User: What surface of the target does this binder cover?

Model: It covers an exposed strand near the C-terminus of 5-formyltetrahydrofolate cyclo-ligase from Yeguia hominis, along with neighbouring helices and loops rich in lysine and arginine. All structures and binding effects here are computed, not measured.

User: The target sequence is: MKHKNIKAEKAALRSEYRALREAFPQEKKKKLDRMILQKLLTLREYERASTVFCYVSKEFEVNTIPILEHTLSSGRRLAVPHCIPGTPYMDFYEIHSLDDLAPGSFGLLEPKTEVCQKVTDLSSGLCILPGFCFDRQGYRLGYGKGYYDRFLSAFSGSSAGICYTSFVVDVLPHGYFDRCADIMVTEKYIHRLHR

The starting minibinder, of 87 residues, is: MSDKPGLIIDFDPRVNWSDDEIRLAKALARLNPEFEFRLEFADDDTPEELEHIRAHAMAVIRDDLERIDGLDFERDEEGRIVRVTER

Modelled complex:
Amino acid sequence: MKHKNIKAEKAALRSEYRALREAFPQEKKKKLDRMILQKLLTLREYERASTVFCYVSKEFEVNTIPILEHTLSSGRRLAVPHCIPGTPYMDFYEIHSLDDLAPGSFGLLEPKTEVCQKVTDLSSGLCILPGFCFDRQGYRLGYGKGYYDRFLSAFSGSSAGICYTSFVVDVLPHGYFDRCADIMVTEKYIHRLHR
Amino acid sequence: MSDKPGLIIDFDPRVNWSDDEIRLAKALARLNPEFEFRLEFADDDTPEELEHIRAHAMAVIRDDLERIDGLDFERDEEGRIVRVTER
Repeated sequence: MKHKNIKAEKAALRSEYRALREAFPQEKKKKLDRMILQKLLTLREYERASTVFCYVSKEFEVNTIPILEHTLSSGRRLAVPHCIPGTPYMDFYEIHSLDDLAPGSFGLLEPKTEVCQKVTDLSSGLCILPGFCFDRQGYRLGYGKGYYDRFLSAFSGSSAGICYTSFVVDVLPHGYFDRCADIMVTEKYIHRLHR
Repeated sequence: MSDKPGLIIDFDPRVNWSDDEIRLAKALARLNPEFEFRLEFADDDTPEELEHIRAHAMAVIRDDLERIDGLDFERDEEGRIVRVTER
């Protein structure tokens, strides 16, 4: 197969998938978000996780707010990401209520680090991954900063990519340091990826 | 006690699964007992959505079969796996 300029190809794909997400019908999005939530709640990795690591969604992403709320109501630890200023790294902080969130980097809601505890035990749990799109192998097209690839290199728990079926592509370009999800969840299916 | 495993494949009767496609899915489930691809159809899925999901599911199944060592593949004119045998 041909070698690819991974950086340029990813940039072109980000532009394409940003446009597709902007055009995505909101009523359909609400339905698909509910279906993804229901499938996530059935995962044994979710049911067994003592800590759930989950991003706080922007409007165009799969809506994670119900996932955050369900996790909090179930008595499990919920950890949400904080981008460390001036670096390409992020840490996760435990929250006990959505009131623990405030506006932060990149227009994201982030934990109030002055009152929330950093989660340092990365040996287990379930991490829920965002992305513009994923491929069938579990590679994702993120925002280009590599935050999750760096986090996953230190994380020994399970990872689940969440995505609409129509945004799962055949193949994404990936480099040596790109990490793929262990599980893909869409509104139509759950696929556990084993290599 | 029992975890609830996802169904490997639920062959919805509204979907035109071929005999070969059903055989491939069953072969994957036998050859990779860790495989789990739980597919769910909605009552209001259109025929176009059902066909899209069928095609996607078969691509996933063929991808996973390609990764299993010690298999011989029979392929159609487009190169897609239509039959699997163990060496």

How do they fit together?

Model: The binder's second strand and the following loop pair with the target strand, through backbone hydrogen bonds from binder E36, R38 and E40 to target R192, I190 and K188. The binder's second helix lies across target R136, Y189 and H191. Each trial edits the current lead, initially this design.

User: Is D64S likely to hurt the interaction with the target?

Model: Yes, it is predicted to hurt, so the current lead stays. Binder D64, in the second helix, hydrogen-bonds to target H191, which serine hardly reaches. The loss of reach or of negative charge may be responsible.

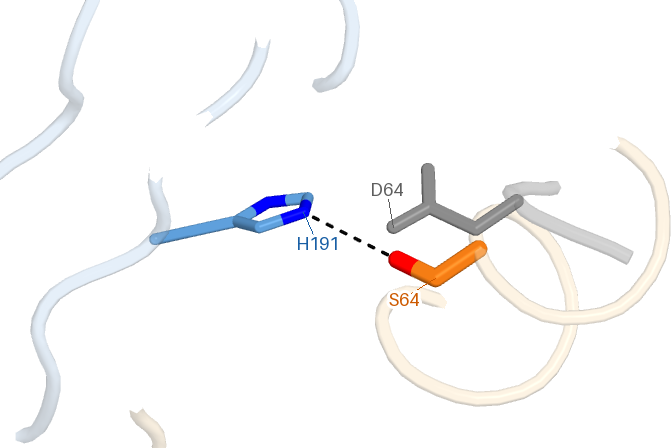
D64S beside target H191, with the old side chain gray, the new one orange and target residues blue. The close-ups each come from a single predicted structure, whose polar contacts are dashed; a bond that most other predictions lack is treated as absent in the text.

User: Does K4E+F11P weaken or strengthen binding?

Model: It strengthens predicted binding and becomes the current lead. Neither loop position holds a steady target contact before or after. Elsewhere, binder D3 gains a salt bridge to target R44 and binder I53 meets target Y189, while binder D64 loses its hydrogen bond. The effect may be indirect, and neither edit can be credited alone.

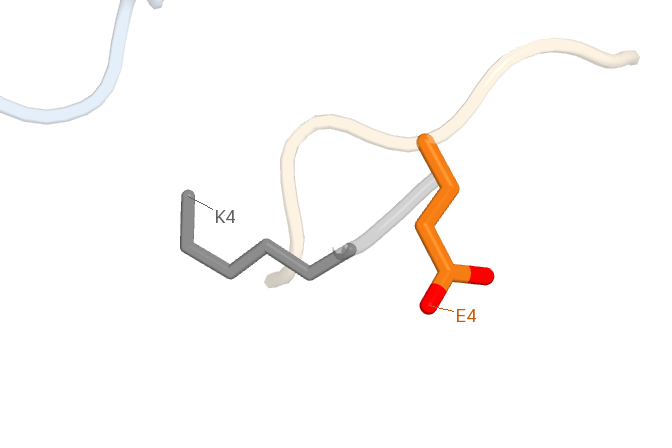
K4E, with the old binder laid onto the new pose and no target residue near enough to draw.

User: Should I expect R38E to leave binding intact, or change it?

Model: Expect a large change for the worse. This strand position keeps its backbone bond to target I190, and glutamate adds a salt bridge to target R192. However, the binder's new D3 and I53 contacts disappear. Another acid near binder D3 and E36 may upset the local charge pairing, despite making a bridge of its own.

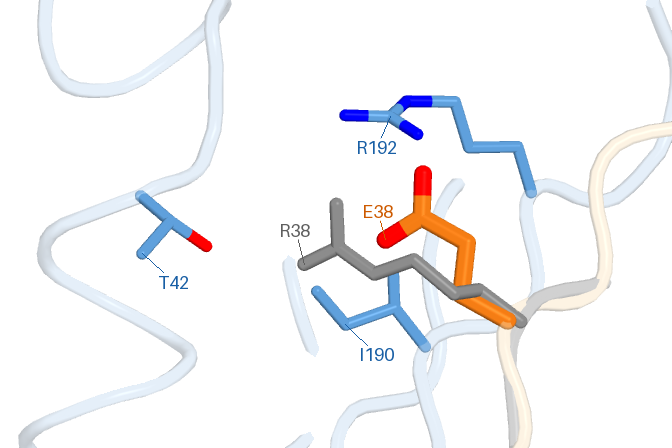
R38E with target T42, I190 and R192.

User: Is I53V worth synthesizing if my goal is tighter binding?

Model: Probably not; predicted binding is about the same, so I53 stays. In the second helix, isoleucine rests against target K188 and Y189. Valine, one carbon smaller, keeps only the first contact, suggesting that the second adds little.

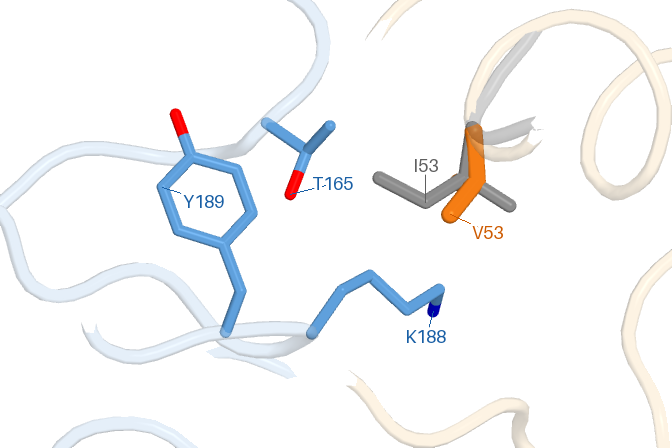
I53V with target T165, K188 and Y189.

User: Characterise the effect of D64E on binding.

Model: Favourable: predicted binding improves, and the edit joins the current lead. Binder D64 has no steady contact at this stage, whereas glutamate grazes target H194, and binder F35 settles against target H191. Keeping the charge on a longer side chain may help, though these small changes explain the gain only partly.

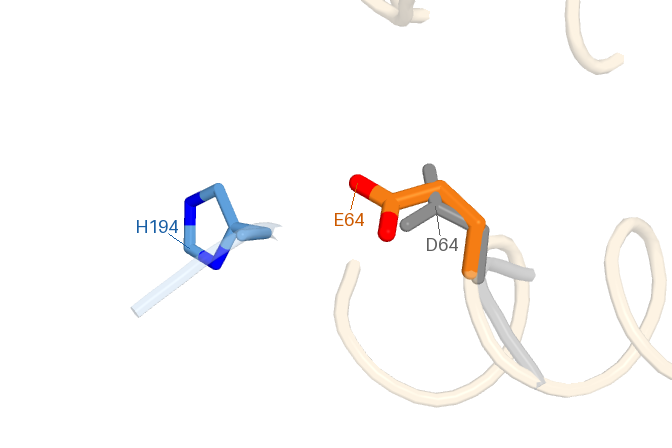
D64E with target H194.

User: A59Y+E64N would impair recognition of the target. True?

Model: True, according to the prediction, so neither is kept. At binder position 59 in the second helix, tyrosine retains alanine's contact with target R136 and adds target H191. Binder N64 hydrogen-bonds to target H194, but binder D3 loses its bonds to target R192 and the backbone of R44. Added bulk or lost charge could be the cause; this trial cannot separate them.

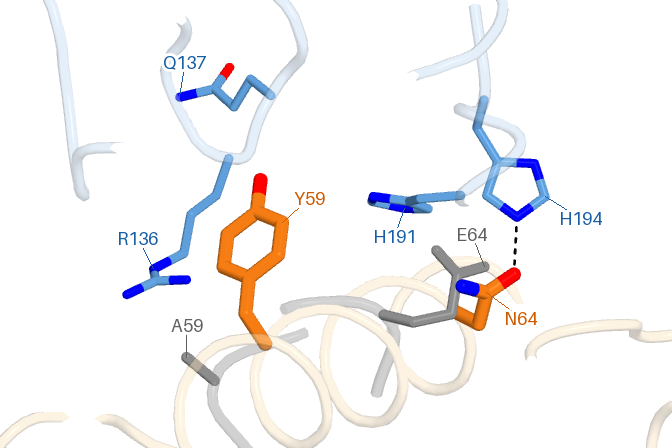
A59Y+E64N with target R136, Q137, H191 and H194.

User: Is D63W likely to hurt the interaction?

Model: Yes, the predicted damage is large. From the second helix, binder D63 makes a salt bridge to target R136 and a hydrogen bond to target Q137. Tryptophan merely leans on Q137, and binder D3 loses contacts too. A bulky neutral ring seems a poor substitute for an acid at this polar patch.

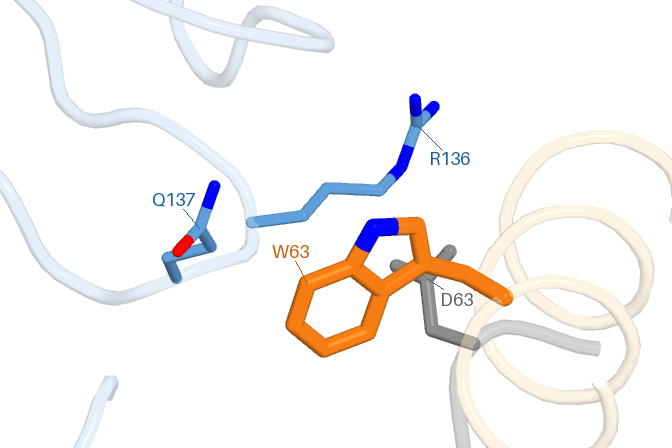
D63W with target R136 and Q137.

User: Does R38I+L39A weaken or strengthen binding?

Model: It greatly weakens modelled binding. Binder position 38 keeps its backbone bond to target I190, but alanine at 39 scarcely reaches target K188 and Y189, against which leucine packs. Binder D3 also loses contacts. Reduced hydrophobic packing is a plausible cause, although removing the arginine may contribute.

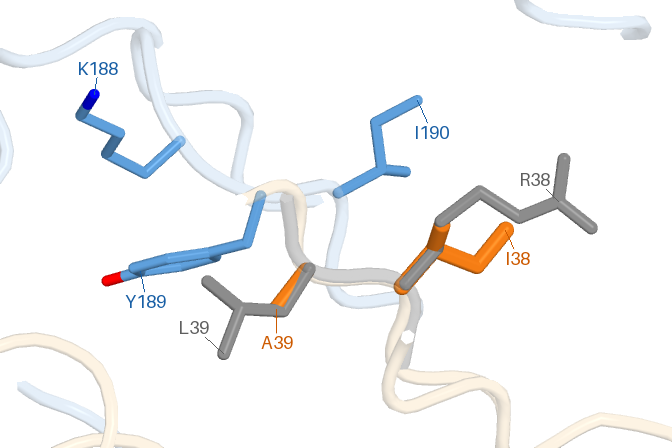
R38I+L39A with target K188, Y189 and I190.

User: With E64 now in the binder, should I expect I53V to leave binding intact, or change it?

Model: Expect it to stay intact, and the current lead is unchanged. Valine again holds target K188 and lets go of target Y189, so this position appears to tolerate a slightly smaller branched side chain.

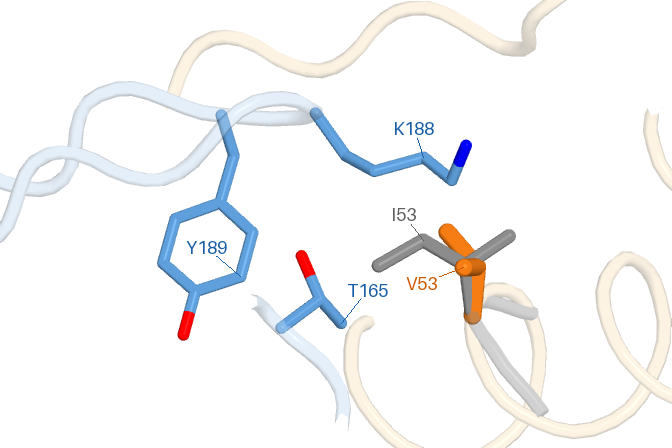
I53V with target T165, K188 and Y189.

User: Is D20N worth synthesizing for tighter binding?

Model: Probably not; computed binding looks unchanged, and the edit is not kept. Binder position 20 sits in the first helix, where neither aspartate nor asparagine steadily contacts the target, so its charge probably matters little to the interface.

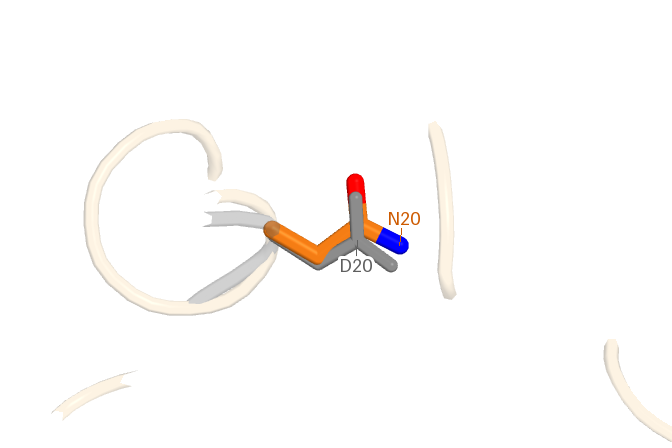
D20N, with no target residue near enough to draw.

User: Characterise the effect of V60Y.

Model: Unfavourable: predicted binding suffers. Binder V60, in the second helix, fits against target R136 and H191. Tyrosine keeps both and adds packing and a hydrogen bond with target Y189. Meanwhile binder H56 loses its own hydrogen bond to that residue and its contact with target R136, suggesting that the large ring displaces a useful neighbour.

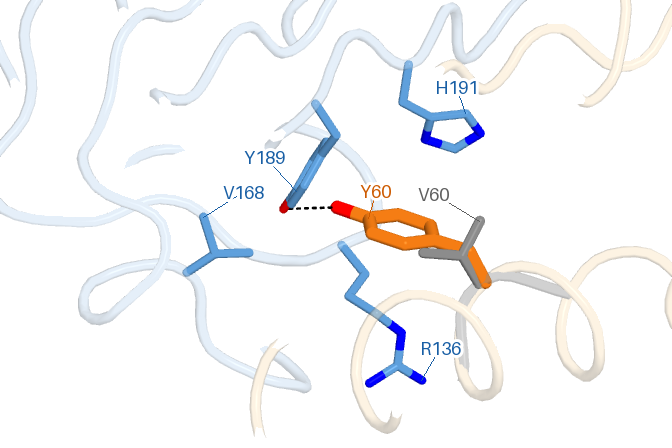
V60Y with target R136, V168, Y189 and H191.

User: L39F would impair recognition. True?

Model: True, and the predicted loss is severe. Binder L39 nestles against target K188 and Y189, while phenylalanine only brushes K188. Binder E64 gains a hydrogen bond to target H191, but binder D3 loses contacts. Hydrophobicity alone seems insufficient here: a flat, rigid ring may not fit where branched leucine does.

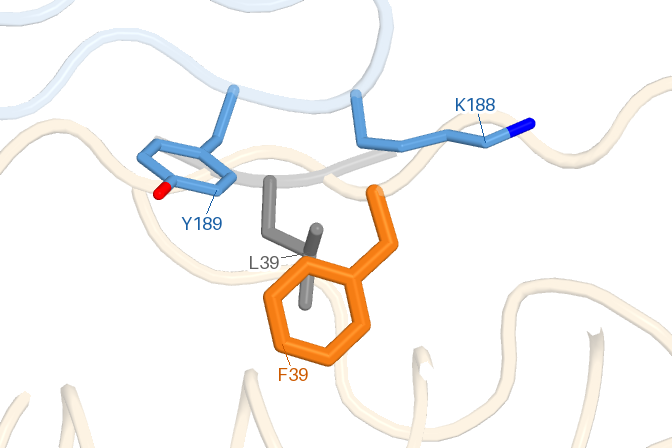
L39F with target K188 and Y189.

User: Is D63P likely to hurt the interaction?

Model: Yes, it is predicted to hurt badly. The variant cannot be placed reliably on the target, so its contacts are unknown. Proline lacks the carboxylate that engages target R136 and Q137, as tryptophan does, and it may also distort the binder's helix.

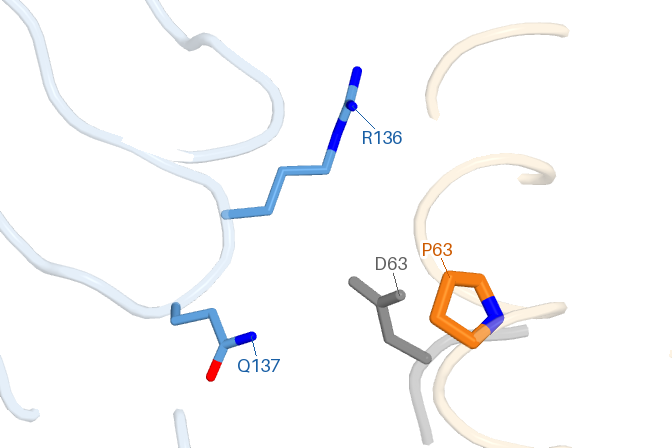
D63P with target R136 and Q137.

User: Does D45N+E49D weaken or strengthen binding?

Model: It sharply weakens predicted binding. In the current lead, loop residue D45 pairs with target K188, and helix residue E49 with target K28. One edit removes a charge and the other shortens a side chain, which could compromise both salt bridges, but the variant's placement is too uncertain to tell.

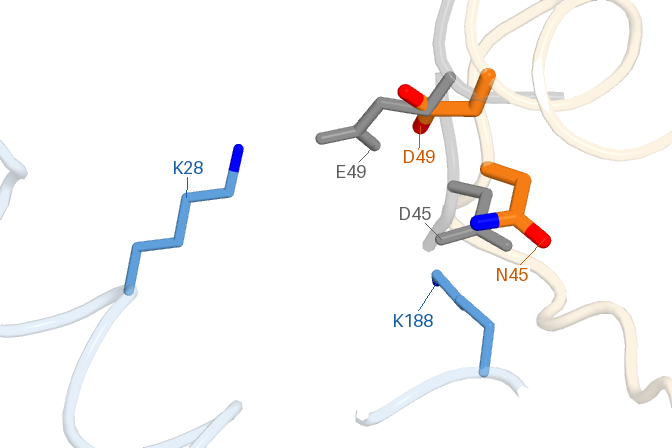
D45N+E49D with target K28 and K188.

User: Should I expect A42I to leave binding intact, or change it?

Model: Expect a change for the better, and this becomes the current lead. Binder A42, in the loop after the second strand, only skims target K31 and K188. Isoleucine packs against target M35, E187 and K188, probably filling space beside the methionine and the nonpolar parts of the charged residues. Binder R67 gives up a contact with target H194.

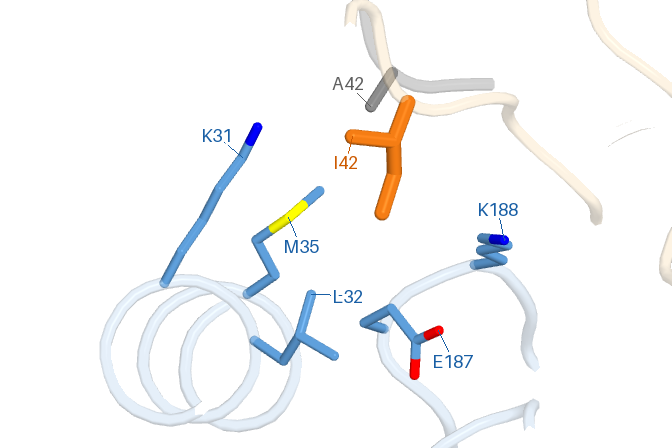
A42I with target K31, L32, M35, E187 and K188.

User: Is V60D worth synthesizing for tighter binding?

Model: No, it is predicted to bind far worse. Aspartate forms a salt bridge to target R136 and still touches target H191, but the binder shifts, and its M1 and D3 lose packing contacts. Burying a charge where valine sits may be costly. Together with V60Y, this suggests a preference for a compact nonpolar residue.

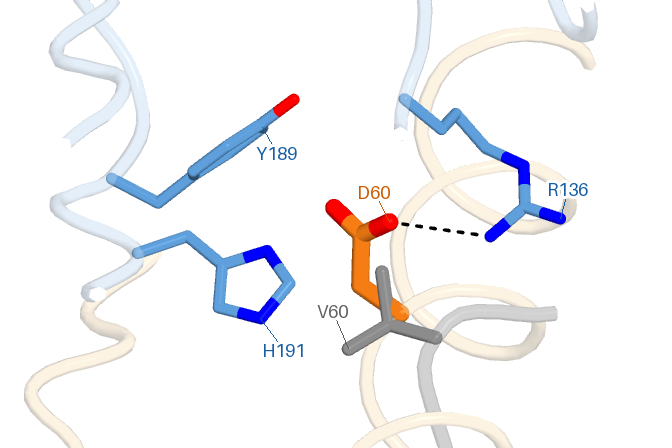
V60D with target R136, Y189 and H191.

User: Characterise the effect of E49D alone.

Model: Neutral: predicted binding is essentially unaltered, and E49 stays. The shorter acid trades its salt bridge to target K28 for glancing contact with target K28 and K188, so that bridge seems dispensable. This points to D45N, or the combination, in the earlier paired trial, although the current lead has since changed.

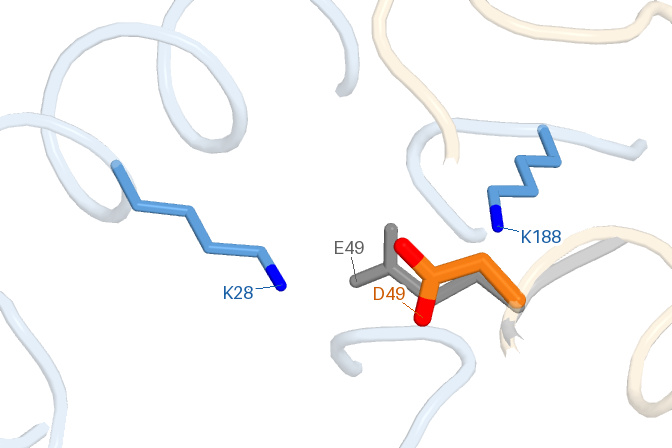
E49D with target K28 and K188.

User: E36K would impair recognition. True?

Model: True; predicted recognition is much poorer. Binder E36 forms salt bridges with target R44 and R192 and pairs with the latter's backbone. Lysine loses all of this and just grazes target I190. Repulsion from the two arginines probably loosens this end of the strand pairing.

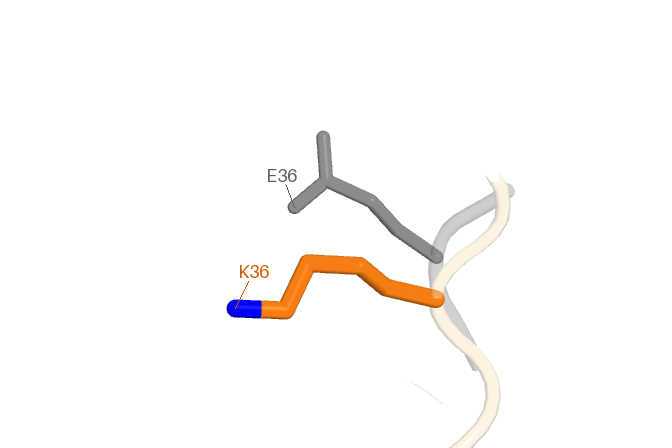
E36K, with the old binder laid onto the new pose and no target residue near enough to draw.

User: Which design is best overall?

Model: The one carrying K4E+F11P+A42I+D64E, which is predicted to bind far better than the start and has a confidently modelled interface. Its sequence is: MSDEPGLIIDPDPRVNWSDDEIRLAKALARLNPEFEFRLEFIDDDTPEELEHIRAHAMAVIRDELERIDGLDFERDEEGRIVRVTER

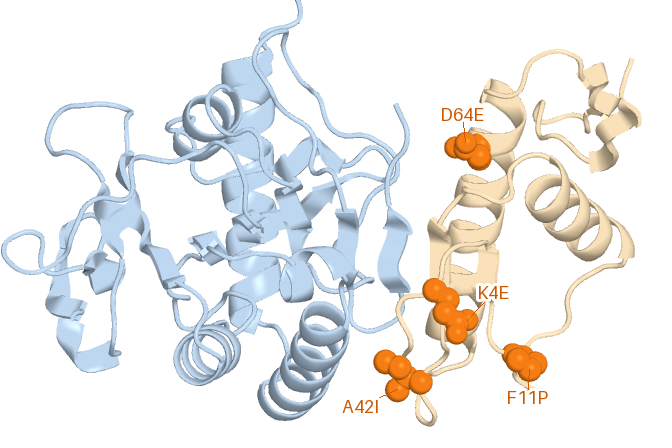
The final complex, with the target pale blue, the binder pale orange and side chains that differ from the start as orange spheres.

User: What does this target want from a binder?

Model: The predictions favour a strand paired with target K188, I190 and R192, supported by well-placed acids: binder E36 facing target R44 and R192, binder D63 facing target R136 and Q137, and possibly binder D45 facing target K188. Binder D3 may matter too, since it loses contacts in many poorer variants, though it is never edited.

For packing, they favour leucine at binder position 39, isoleucine at 42 and valine at 60, with either isoleucine or valine at 53. They also favour keeping binder R38, glutamate at 64 and the K4E+F11P pair, for less clear reasons.

They disfavour aromatic rings at binder positions 39 and 60, acids at 38 and 60, a positive charge at 36, and tryptophan or proline at 63. An added salt bridge or hydrogen bond is no guarantee of better predicted binding when it disturbs the contacts around it.